An arginine on a strand of the target, an OmpA family protein from Acinetobacter, marked the binding site, with an aspartate and several nonpolar side chains nearby. The binder was a helical minibinder of 73 residues. All structures and binding effects described here were computed, and none was measured.

Target sequence: MNNLLLTVDNNGKPIILNNDGTTINNCPIRENALNNVIKPIEPSLDNINLAADSLFKFNGGKLTDLLPAGKSSLNELATKLNNQYARIDMIKLTGHTDRLGSEKYNQQLALQRALTVKNYLMNQGIAADKLSFASAGETQPVTNGCFDVQDRNALKACLQADRRVDVQILGIKKP

Starting binder sequence: SLEEHAKKLEDYAGALLVKIFKENAGKDLTKEEVLAKGREELAKTGFSEEDKAIILSIMARRFPINKEFFSSQ

Backbone model:
């Protein structure tokens, strides 16, 4: 009973199929109905990284700190969320920083940034109960830490990818 | 319509999975535990026994991706 397919038969009646083409509800599946079965509804787990440097002014995390490019990126995200999913089950927003600065400061900055993205998306029509937010601070880098970079400006550029808000989307995409 | 009924069951199963994982945050739930909690919630509903079985089957199929989502914190 592990890999079930919700589909319709030739008459449009909803049916559920096992992996082997048998039905759960004691209705036998004719071989020709199995051959006409269309793809199952497939859940998705999508991941989007929003560059913090594109979203916010330097060291900013408030709604008033959003840059014009940041607003444009969030508008595009809201359009994707509103138009490309048949159903959204949950969205998890996680703020991340680079390793520079104190852990406490970075935890708070990342949390504020994730909250701001949540509030922006809510203003664009995404239901609040579909949104969660959290901070990982500096603890989940995507760079290798850039420990061999000595110049301060080059170091900030090397660590740029760690400064982000991650968006995970659990749902069903439109066909 | 038949498609509307199928959508209703799929939507309910998805919502029930989210509810169970959110209410049990921090626990490492097994598929069996999630399905048991699903049966408890379904017992409170007016769904037919056939529809309850369909919802549980959808939940079992979607368990791995939901576990991945809620465990990636």
């Amino acid at each position: 009973m592990n890999n079930l397919l919700l589909t319709v038969d030739n008459n449009g009646k909803p049916i559920i199929l096992n992996n082997d083409g048998t039905t759960i509800n004691n209705c036998p599946i004719r071989e020709n109905a199995l051959n006409n079965v269309i793809k199952p509804i497939e859940p998705s787990l999508d991941n989007i990284n929003l560059a913090a440097d594109s979203l916010f002014k330097f060291n900013g995390g408030k709604l008033t700190d959003l840059l014009p490019a940041g607003k444009s990126s969030l508008n595009e995200l809201a359009t994707k969320l509103n138009n490309q999913y048949a159903r959204i089950d949950m969205i998890k927003l996680t703020g991340h920083t680079d390793r520079l600065g104190s852990e406490k400061y970075n935890q708070q900055l990342a949390l504020q940034r994730a909250l701001t993205v949540k509030n922006y998306l809510m203003n664009q029509g995404i239901a609040a109960d579909k949104l969660s937010f959290a901070s990982a601070g500096e603890t989940q880098p995507v760079t290798n830490g850039c420990f061999d970079v000595q110049d301060r400006n080059a170091l900030k550029a090397c660590l740029q990818a760690d400064r982000r808000v991650d968006v995970q989307i659990l749902g069903i995409k439109k066909p | 319509s038949l498609e509307e009924h199928a959508k209703k069951l799929e939507d309910y199963a998805g919502a029930l999975l989210v509810k169970i994982f959110k209410e049990n945050a921090g626990k490492d739930l097994t598929k069996e535990e999630v399905l048991a909690k699903g049966r408890e919630e379904l017992a409170k509903t007016g769904f037919s026994e056939e529809d309850k079985a369909i919802i549980l089957s959808i939940m079992a199929r979607r368990f791995p991706i939901n576990k991945e989502f809620f465990s990636s914190q």

That arginine, target R87, formed a salt bridge with D11 on binder helix 1, while binder V18 rested on target D89. Along helix 3, binder S57 and R61 met the target's N-terminal loop, R62 and I65 met target P43, and E68 and F69 met target L45, with F69 also reaching the adjoining strands.

## Trial 1: N66->F

The change N66->F, in helix 3, gave higher predicted affinity and was carried forward. The asparagine had only grazed target L170, whereas the phenylalanine lay against both L170 and D89. The ring probably helped by covering strand surface that a small polar amide left open. The binder also shifted, gaining salt bridges from its E50 to target R30 and from its R62 to target E42.

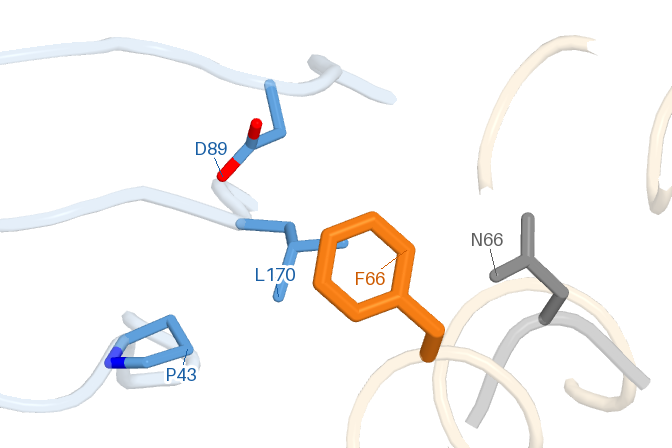
N66->F beside target P43, D89 and L170, with the old side chain in gray, the new one in orange and target residues in blue. Dashes in these pictures mark polar contacts in a single prediction; the text follows the consensus of the predictions, so the two can differ.

## Trial 2: R39->I + F69->W

R39->I + F69->W ranked lower than the best design so far and was dropped. Binder position 39 traded a hydrogen bond to target T7 for simple packing. The tryptophan kept the phenylalanine's neighbors and added target I169, but lost the backbone hydrogen bond to target K92. Either missing bond could have contributed.

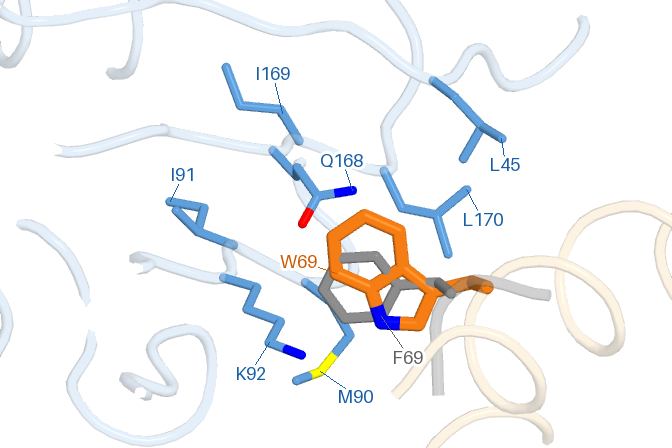
F69->W among target L45, M90, I91, K92, Q168, I169 and L170.

## Trial 3: P64->D + F66->Y

P64->D + F66->Y was predicted to be tolerated, ranking about level with the best design so far, and was not kept. Neither residue at binder position 64 touched the target consistently. The tyrosine preserved the ring's packing, reached target P43 and hydrogen-bonded to target R87 and D89. Lost salt bridges to target R30 and E42 may have offset those gains.

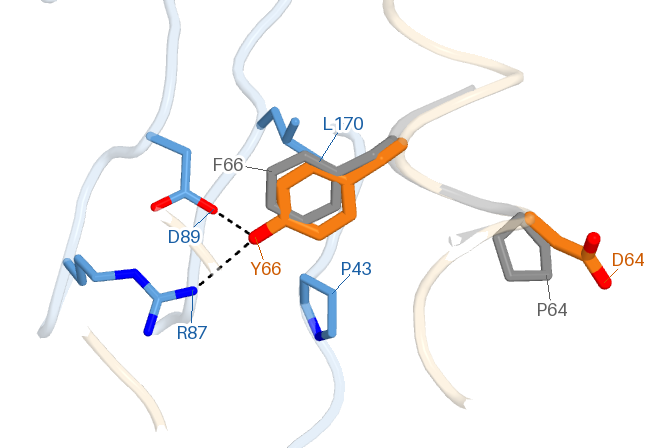
P64->D + F66->Y, shown with target P43, R87, D89 and L170.

## Trial 4: G14->N + R61->Y

G14->N + R61->Y made a much poorer predicted binder. In helix 1, the asparagine settled against target D89. In helix 3, the arginine's salt bridge to target E42 gave way to a tyrosine that only brushed target N2, N3 and L4, and the binder moved. Both the lost charge pair and crowding at the former glycine were plausible causes.

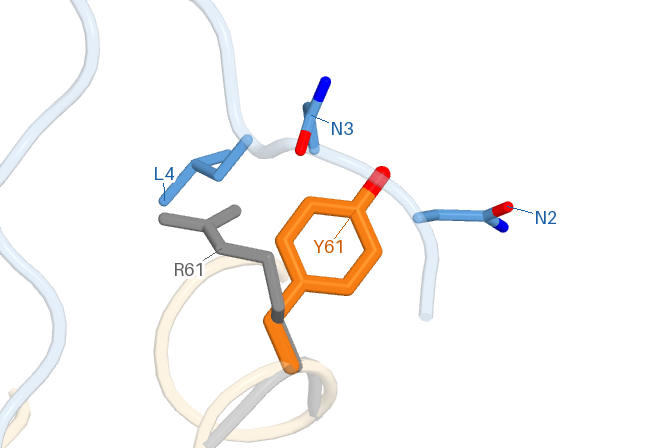
R61->Y near target N2, N3 and L4, with the old binder superimposed on the new pose.

## Trial 5: F66->I

With F66->I alone, predicted affinity was far lower. The phenylalanine had covered target D89 and L170, but the variant could not be placed reliably on the target. Because isoleucine is also nonpolar, the result suggested that this position needed the reach and flat face of a ring, which a shorter, branched side chain lacks.

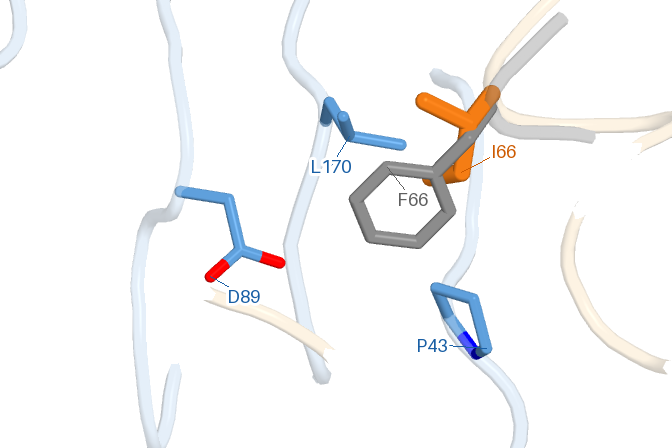
F66->I beside target P43, D89 and L170.

## Trial 6: R62->Y + F69->E

R62->Y + F69->E was predicted to be severely damaging. No dependable arrangement of the complex emerged, leaving only the old contacts to interpret. Binder R62 had paired with target E42, and binder F69 had sat among target L45, M90, I91 and L170. Burying a carboxylate there would probably be costly, although the loss of the arginine may also have mattered.

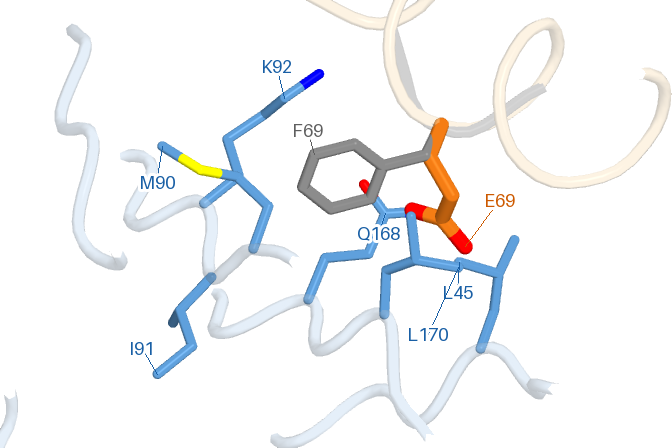
F69->E overlaid on the earlier pose, with target L45, M90, I91, K92, Q168 and L170.

## Trial 7: R61->Y + F69->K

R61->Y + F69->K ranked far lower than the best design so far. Its position on the target was uncertain. The changes removed an arginine paired with target E42 and replaced the ring at binder position 69 with a positive charge. Alongside trial 6, this was consistent with a nonpolar patch that disfavored either charge, though neither trial tested that alone.

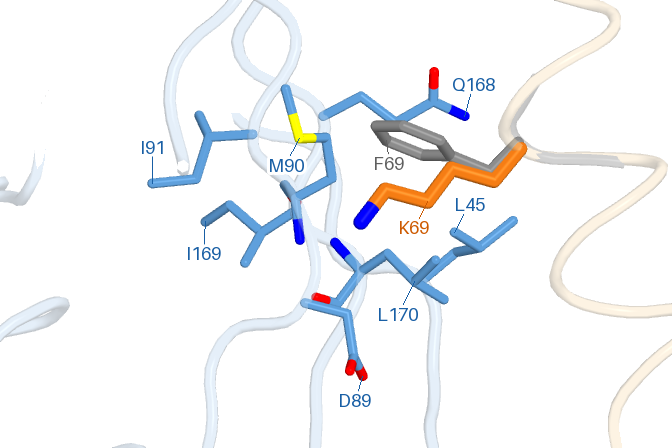
F69->K overlaid on the earlier pose, with target L45, D89, M90, I91, Q168, I169 and L170.

## Trial 8: V18->D + A53->P

V18->D + A53->P was expected to hurt binding greatly. The variant yielded no trustworthy model of the complex. Binder V18 had rested on target D89, so an aspartate there might be repelled. Binder A53 had touched target L6 from helix 3, which proline could distort because it lacks a backbone amide hydrogen.

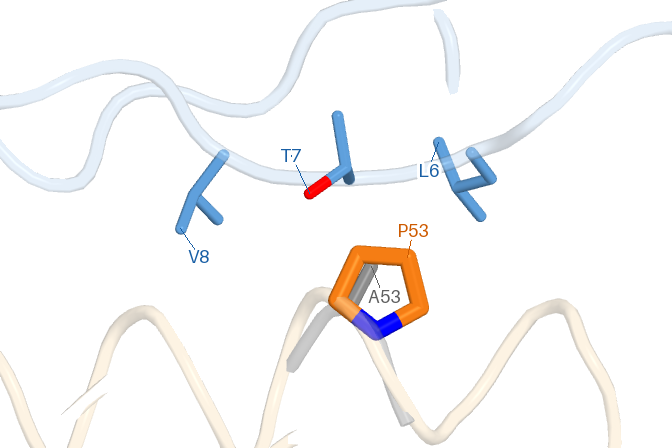
A53->P overlaid on the earlier pose, next to target L6, T7 and V8.

## Trial 9: Q73->M

Q73->M left predicted affinity essentially unchanged, so the trial 1 variant remained the best design so far. The binder's terminal glutamine had skimmed target K92, T94 and Q140, and methionine lay more closely against K92. Meanwhile, binder S72 lost its hydrogen bond to target Q168. Extra packing at a probably mobile chain end appeared to be worth little.

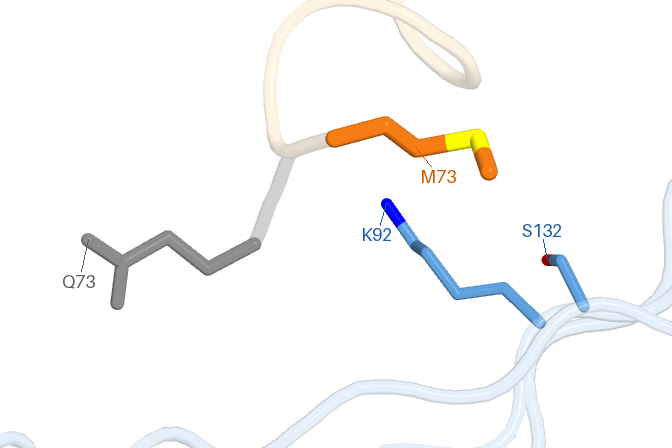
Q73->M near target K92 and S132, with the old binder superimposed on the new pose.

## Trial 10: I58->V + R62->H

I58->V + R62->H, both in helix 3, produced a much better predicted binder and became the best design so far. The valine rested on target I38, which the isoleucine had scarcely reached. The histidine gave up the salt bridge to target E42, stayed against target P43 and hydrogen-bonded to the backbone of target I41. Replacing the arginine also removed a positive charge from beside target R87. Relief of that repulsion may have helped, but the two changes were not separated.

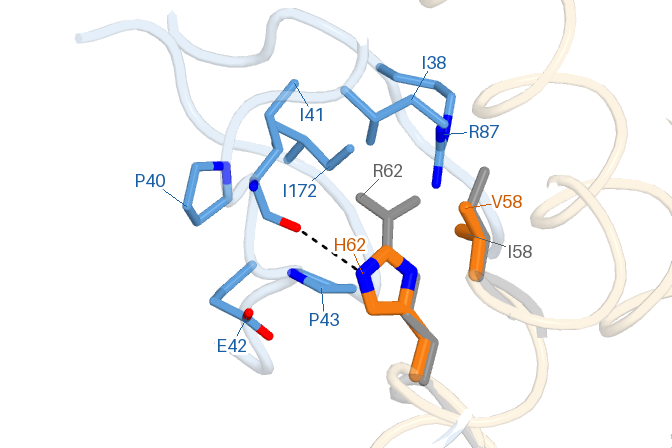
I58->V + R62->H among target I38, P40, I41, E42, P43, R87 and I172.

## Trial 11: E10->Y + S57->A

E10->Y + S57->A was predicted to be advantageous, and both changes were retained. In helix 1, position 10 kept its backbone hydrogen bond to target R87 but left target I38. In helix 3, position 57 lost a hydrogen bond to the backbone of target G12 and only lightly met target L4 and I16. These local contacts did not explain the gain. It may have come from a shift that brought binder L2 onto target V8 and I38, and binder E3 onto I38.

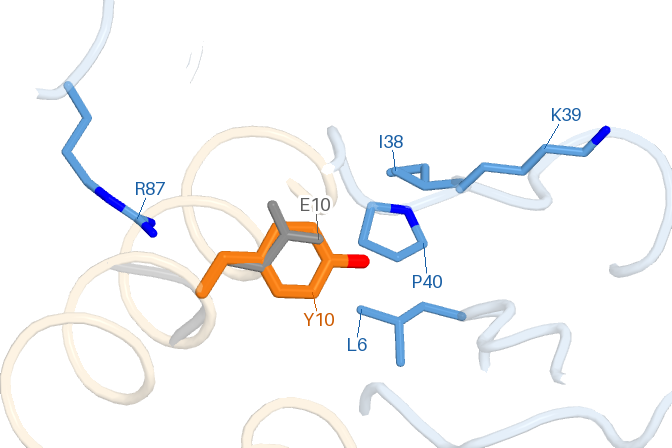
E10->Y near target L6, I38, K39, P40 and R87, with the old binder superimposed on the new pose.

## Trial 12: E3->Q + F66->W

E3->Q + F66->W ranked about the same as the best design so far and was not adopted. The glutamine stayed on target I38, and the tryptophan covered target P43, D89 and L170 as the phenylalanine had. The site seemed to accept a larger ring without rewarding it.

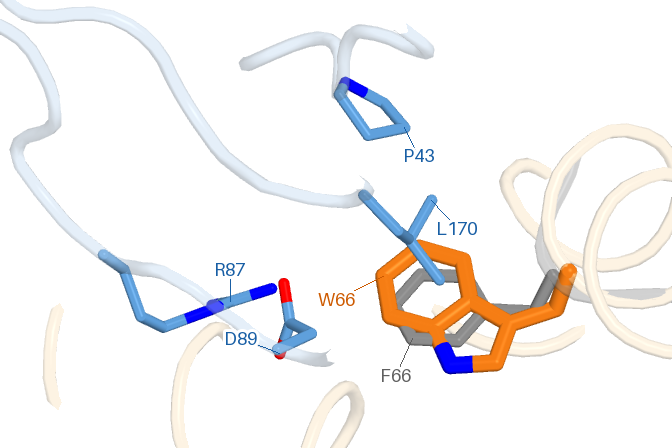
F66->W beside target P43, R87, D89 and L170.

## Trial 13: F66->A

After F66->A, predicted affinity was much lower. Packing against target P43, D89 and L170 dwindled to a marginal contact with L170. The binder also shifted, and its L2 and E3 came away from target I38. This single change supported the inference that the ring was an anchor of the interface.

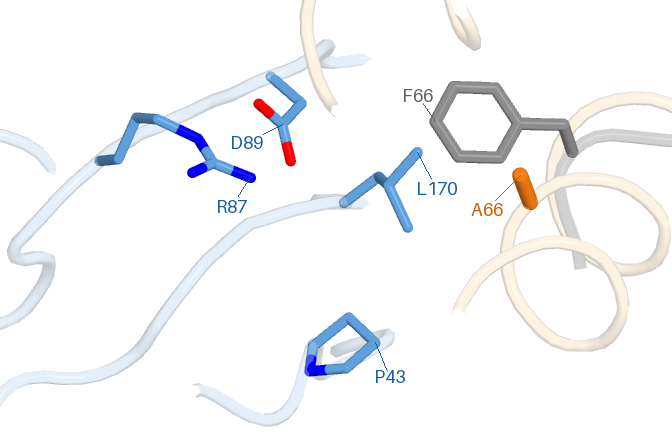
F66->A beside target P43, R87, D89 and L170.

## Trial 14: Y10->Q + E68->K

Y10->Q + E68->K was expected neither to help nor to hurt, and was set aside. The glutamine nestled against target I38, P40 and I41 and hydrogen-bonded to that loop's backbone, but the binder moved and lost packing through its L2 and E3, perhaps cancelling the benefit. Binder position 68 stayed on target L45 despite the reversed charge.

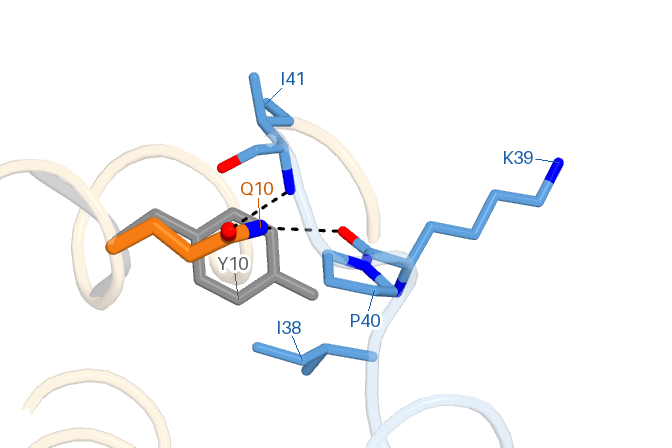
Y10->Q near target I38, K39, P40 and I41, with the old binder superimposed on the new pose.

## Trial 15: R61->A + F66->Y

R61->A + F66->Y was a poorer predicted binder than the best design so far. The alanine touched target N2 and L4 but could not supply the arginine's salt bridge to target E42 or its hydrogen bond to the N2 backbone. The tyrosine again bonded to target R87 and D89. Its tolerance in trial 3 made the lost arginine the likelier cause, although that change was never isolated.

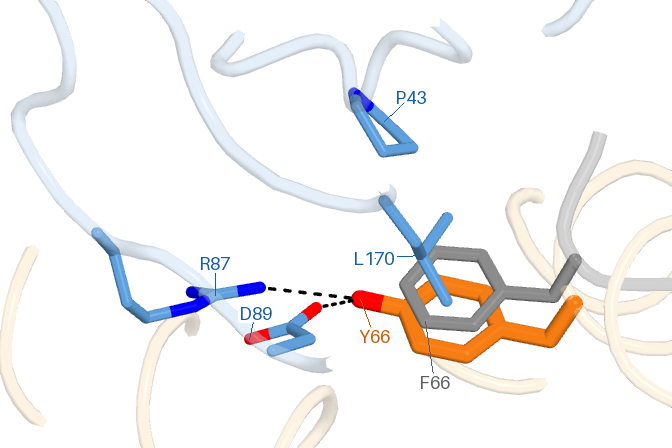
F66->Y beside target P43, R87, D89 and L170.

## Trial 16: E68->Q

E68->Q was predicted to be tolerated but brought no gain, and it was not kept. Glutamine leaned on target L45 just as glutamate had. Together with the lysine in trial 14, this suggested that the contact used the side chain's methylene groups and depended little on charge.

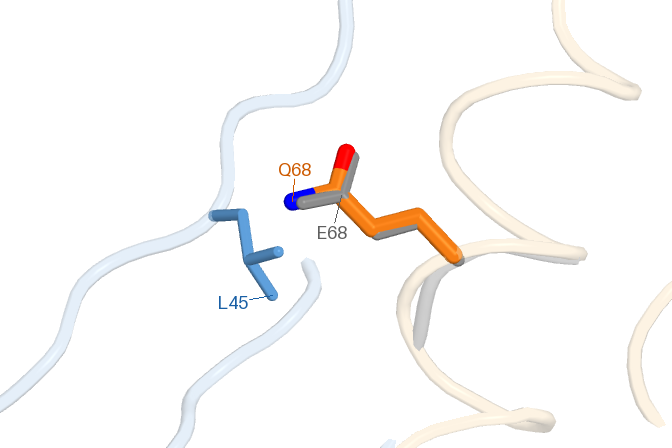
E68->Q next to target L45.

## Trial 17: D11->G + F70->L

D11->G + F70->L ranked far lower than the best design so far. Glycine abolished the salt bridge to target R87 and may also have loosened helix 1, since it favors flexible backbones. The leucine still met target M90, as the phenylalanine had. Binder L2, E3 and H5 lost packing as well. The contacts pointed toward the glycine without excluding a cost from the leucine.

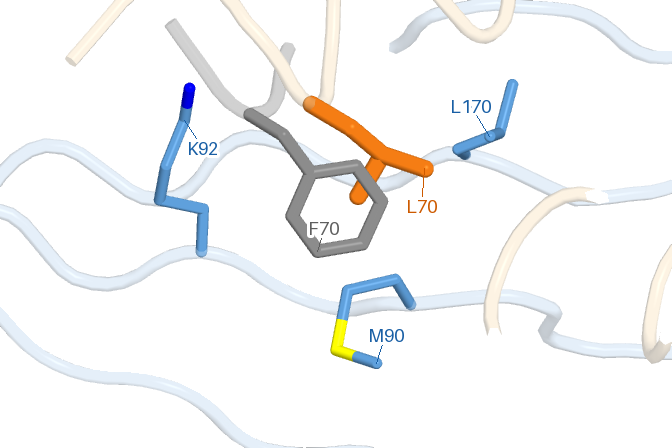
F70->L beside target M90, K92 and L170.

## Trial 18: H62->M + F66->E

H62->M + F66->E was expected to hurt binding severely. No reliable placement was found for the variant. Both original residues had touched target P43, and the phenylalanine had also covered target D89 and L170. Glutamate would remove that cover and bring a negative charge near D89, a plausible penalty, while the methionine's share remained unknown.

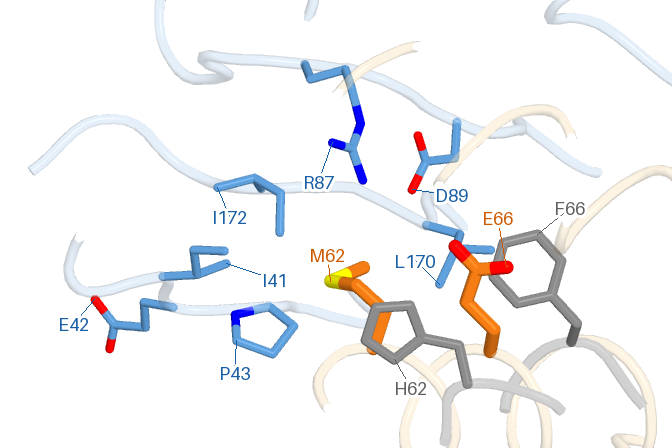
H62->M + F66->E among target I41, E42, P43, R87, D89, L170 and I172.

## The final design and the target's preferences

The best design overall came from trial 11. It carried E10->Y + S57->A + I58->V + R62->H + N66->F, ranked far higher than the start and had a confidently predicted interface.

Final binder sequence: SLEEHAKKLYDYAGALLVKIFKENAGKDLTKEEVLAKGREELAKTGFSEEDKAIILAVMARHFPIFKEFFSSQ

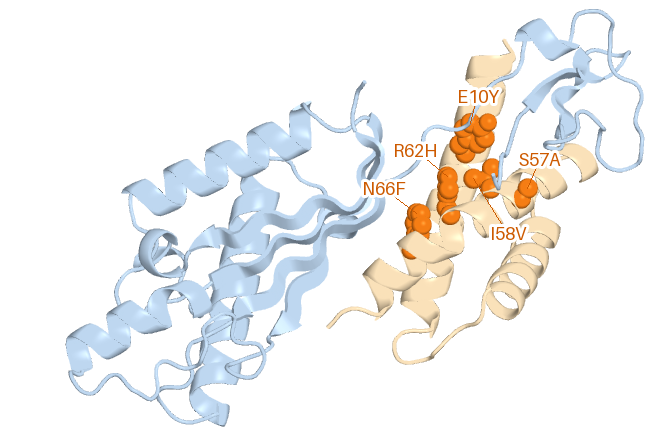
The final complex, with the target in pale blue, the binder in pale orange and side chains that differ from the start as orange spheres.

The predictions favored a nonpolar face on helix 3, laid across target P43, L45, M90 and L170. The clearest preference was for an aromatic ring at binder position 66: phenylalanine sufficed, variants with tyrosine or tryptophan could match it, and isoleucine or alanine fell far short. Binder I65, F69 and F70 completed this face, and every variant that replaced F69 ranked lower, though each carried a second change.

Around that face, the predictions favored complementary charges, with binder D11 opposite target R87 and binder R61 opposite target E42. They also favored histidine over arginine at binder position 62 when paired with valine at 58, and tyrosine at 10 when paired with alanine at 57. All of these preferences rested on combined changes. Binder positions 68 and 73 were permissive, and added hydrogen bonds did not reliably raise the ranking. The features to avoid, as inferred from the predictions, were charged residues at binder positions 66 and 69, like charges near target R87 or D89, and new proline or glycine within the contacting helices.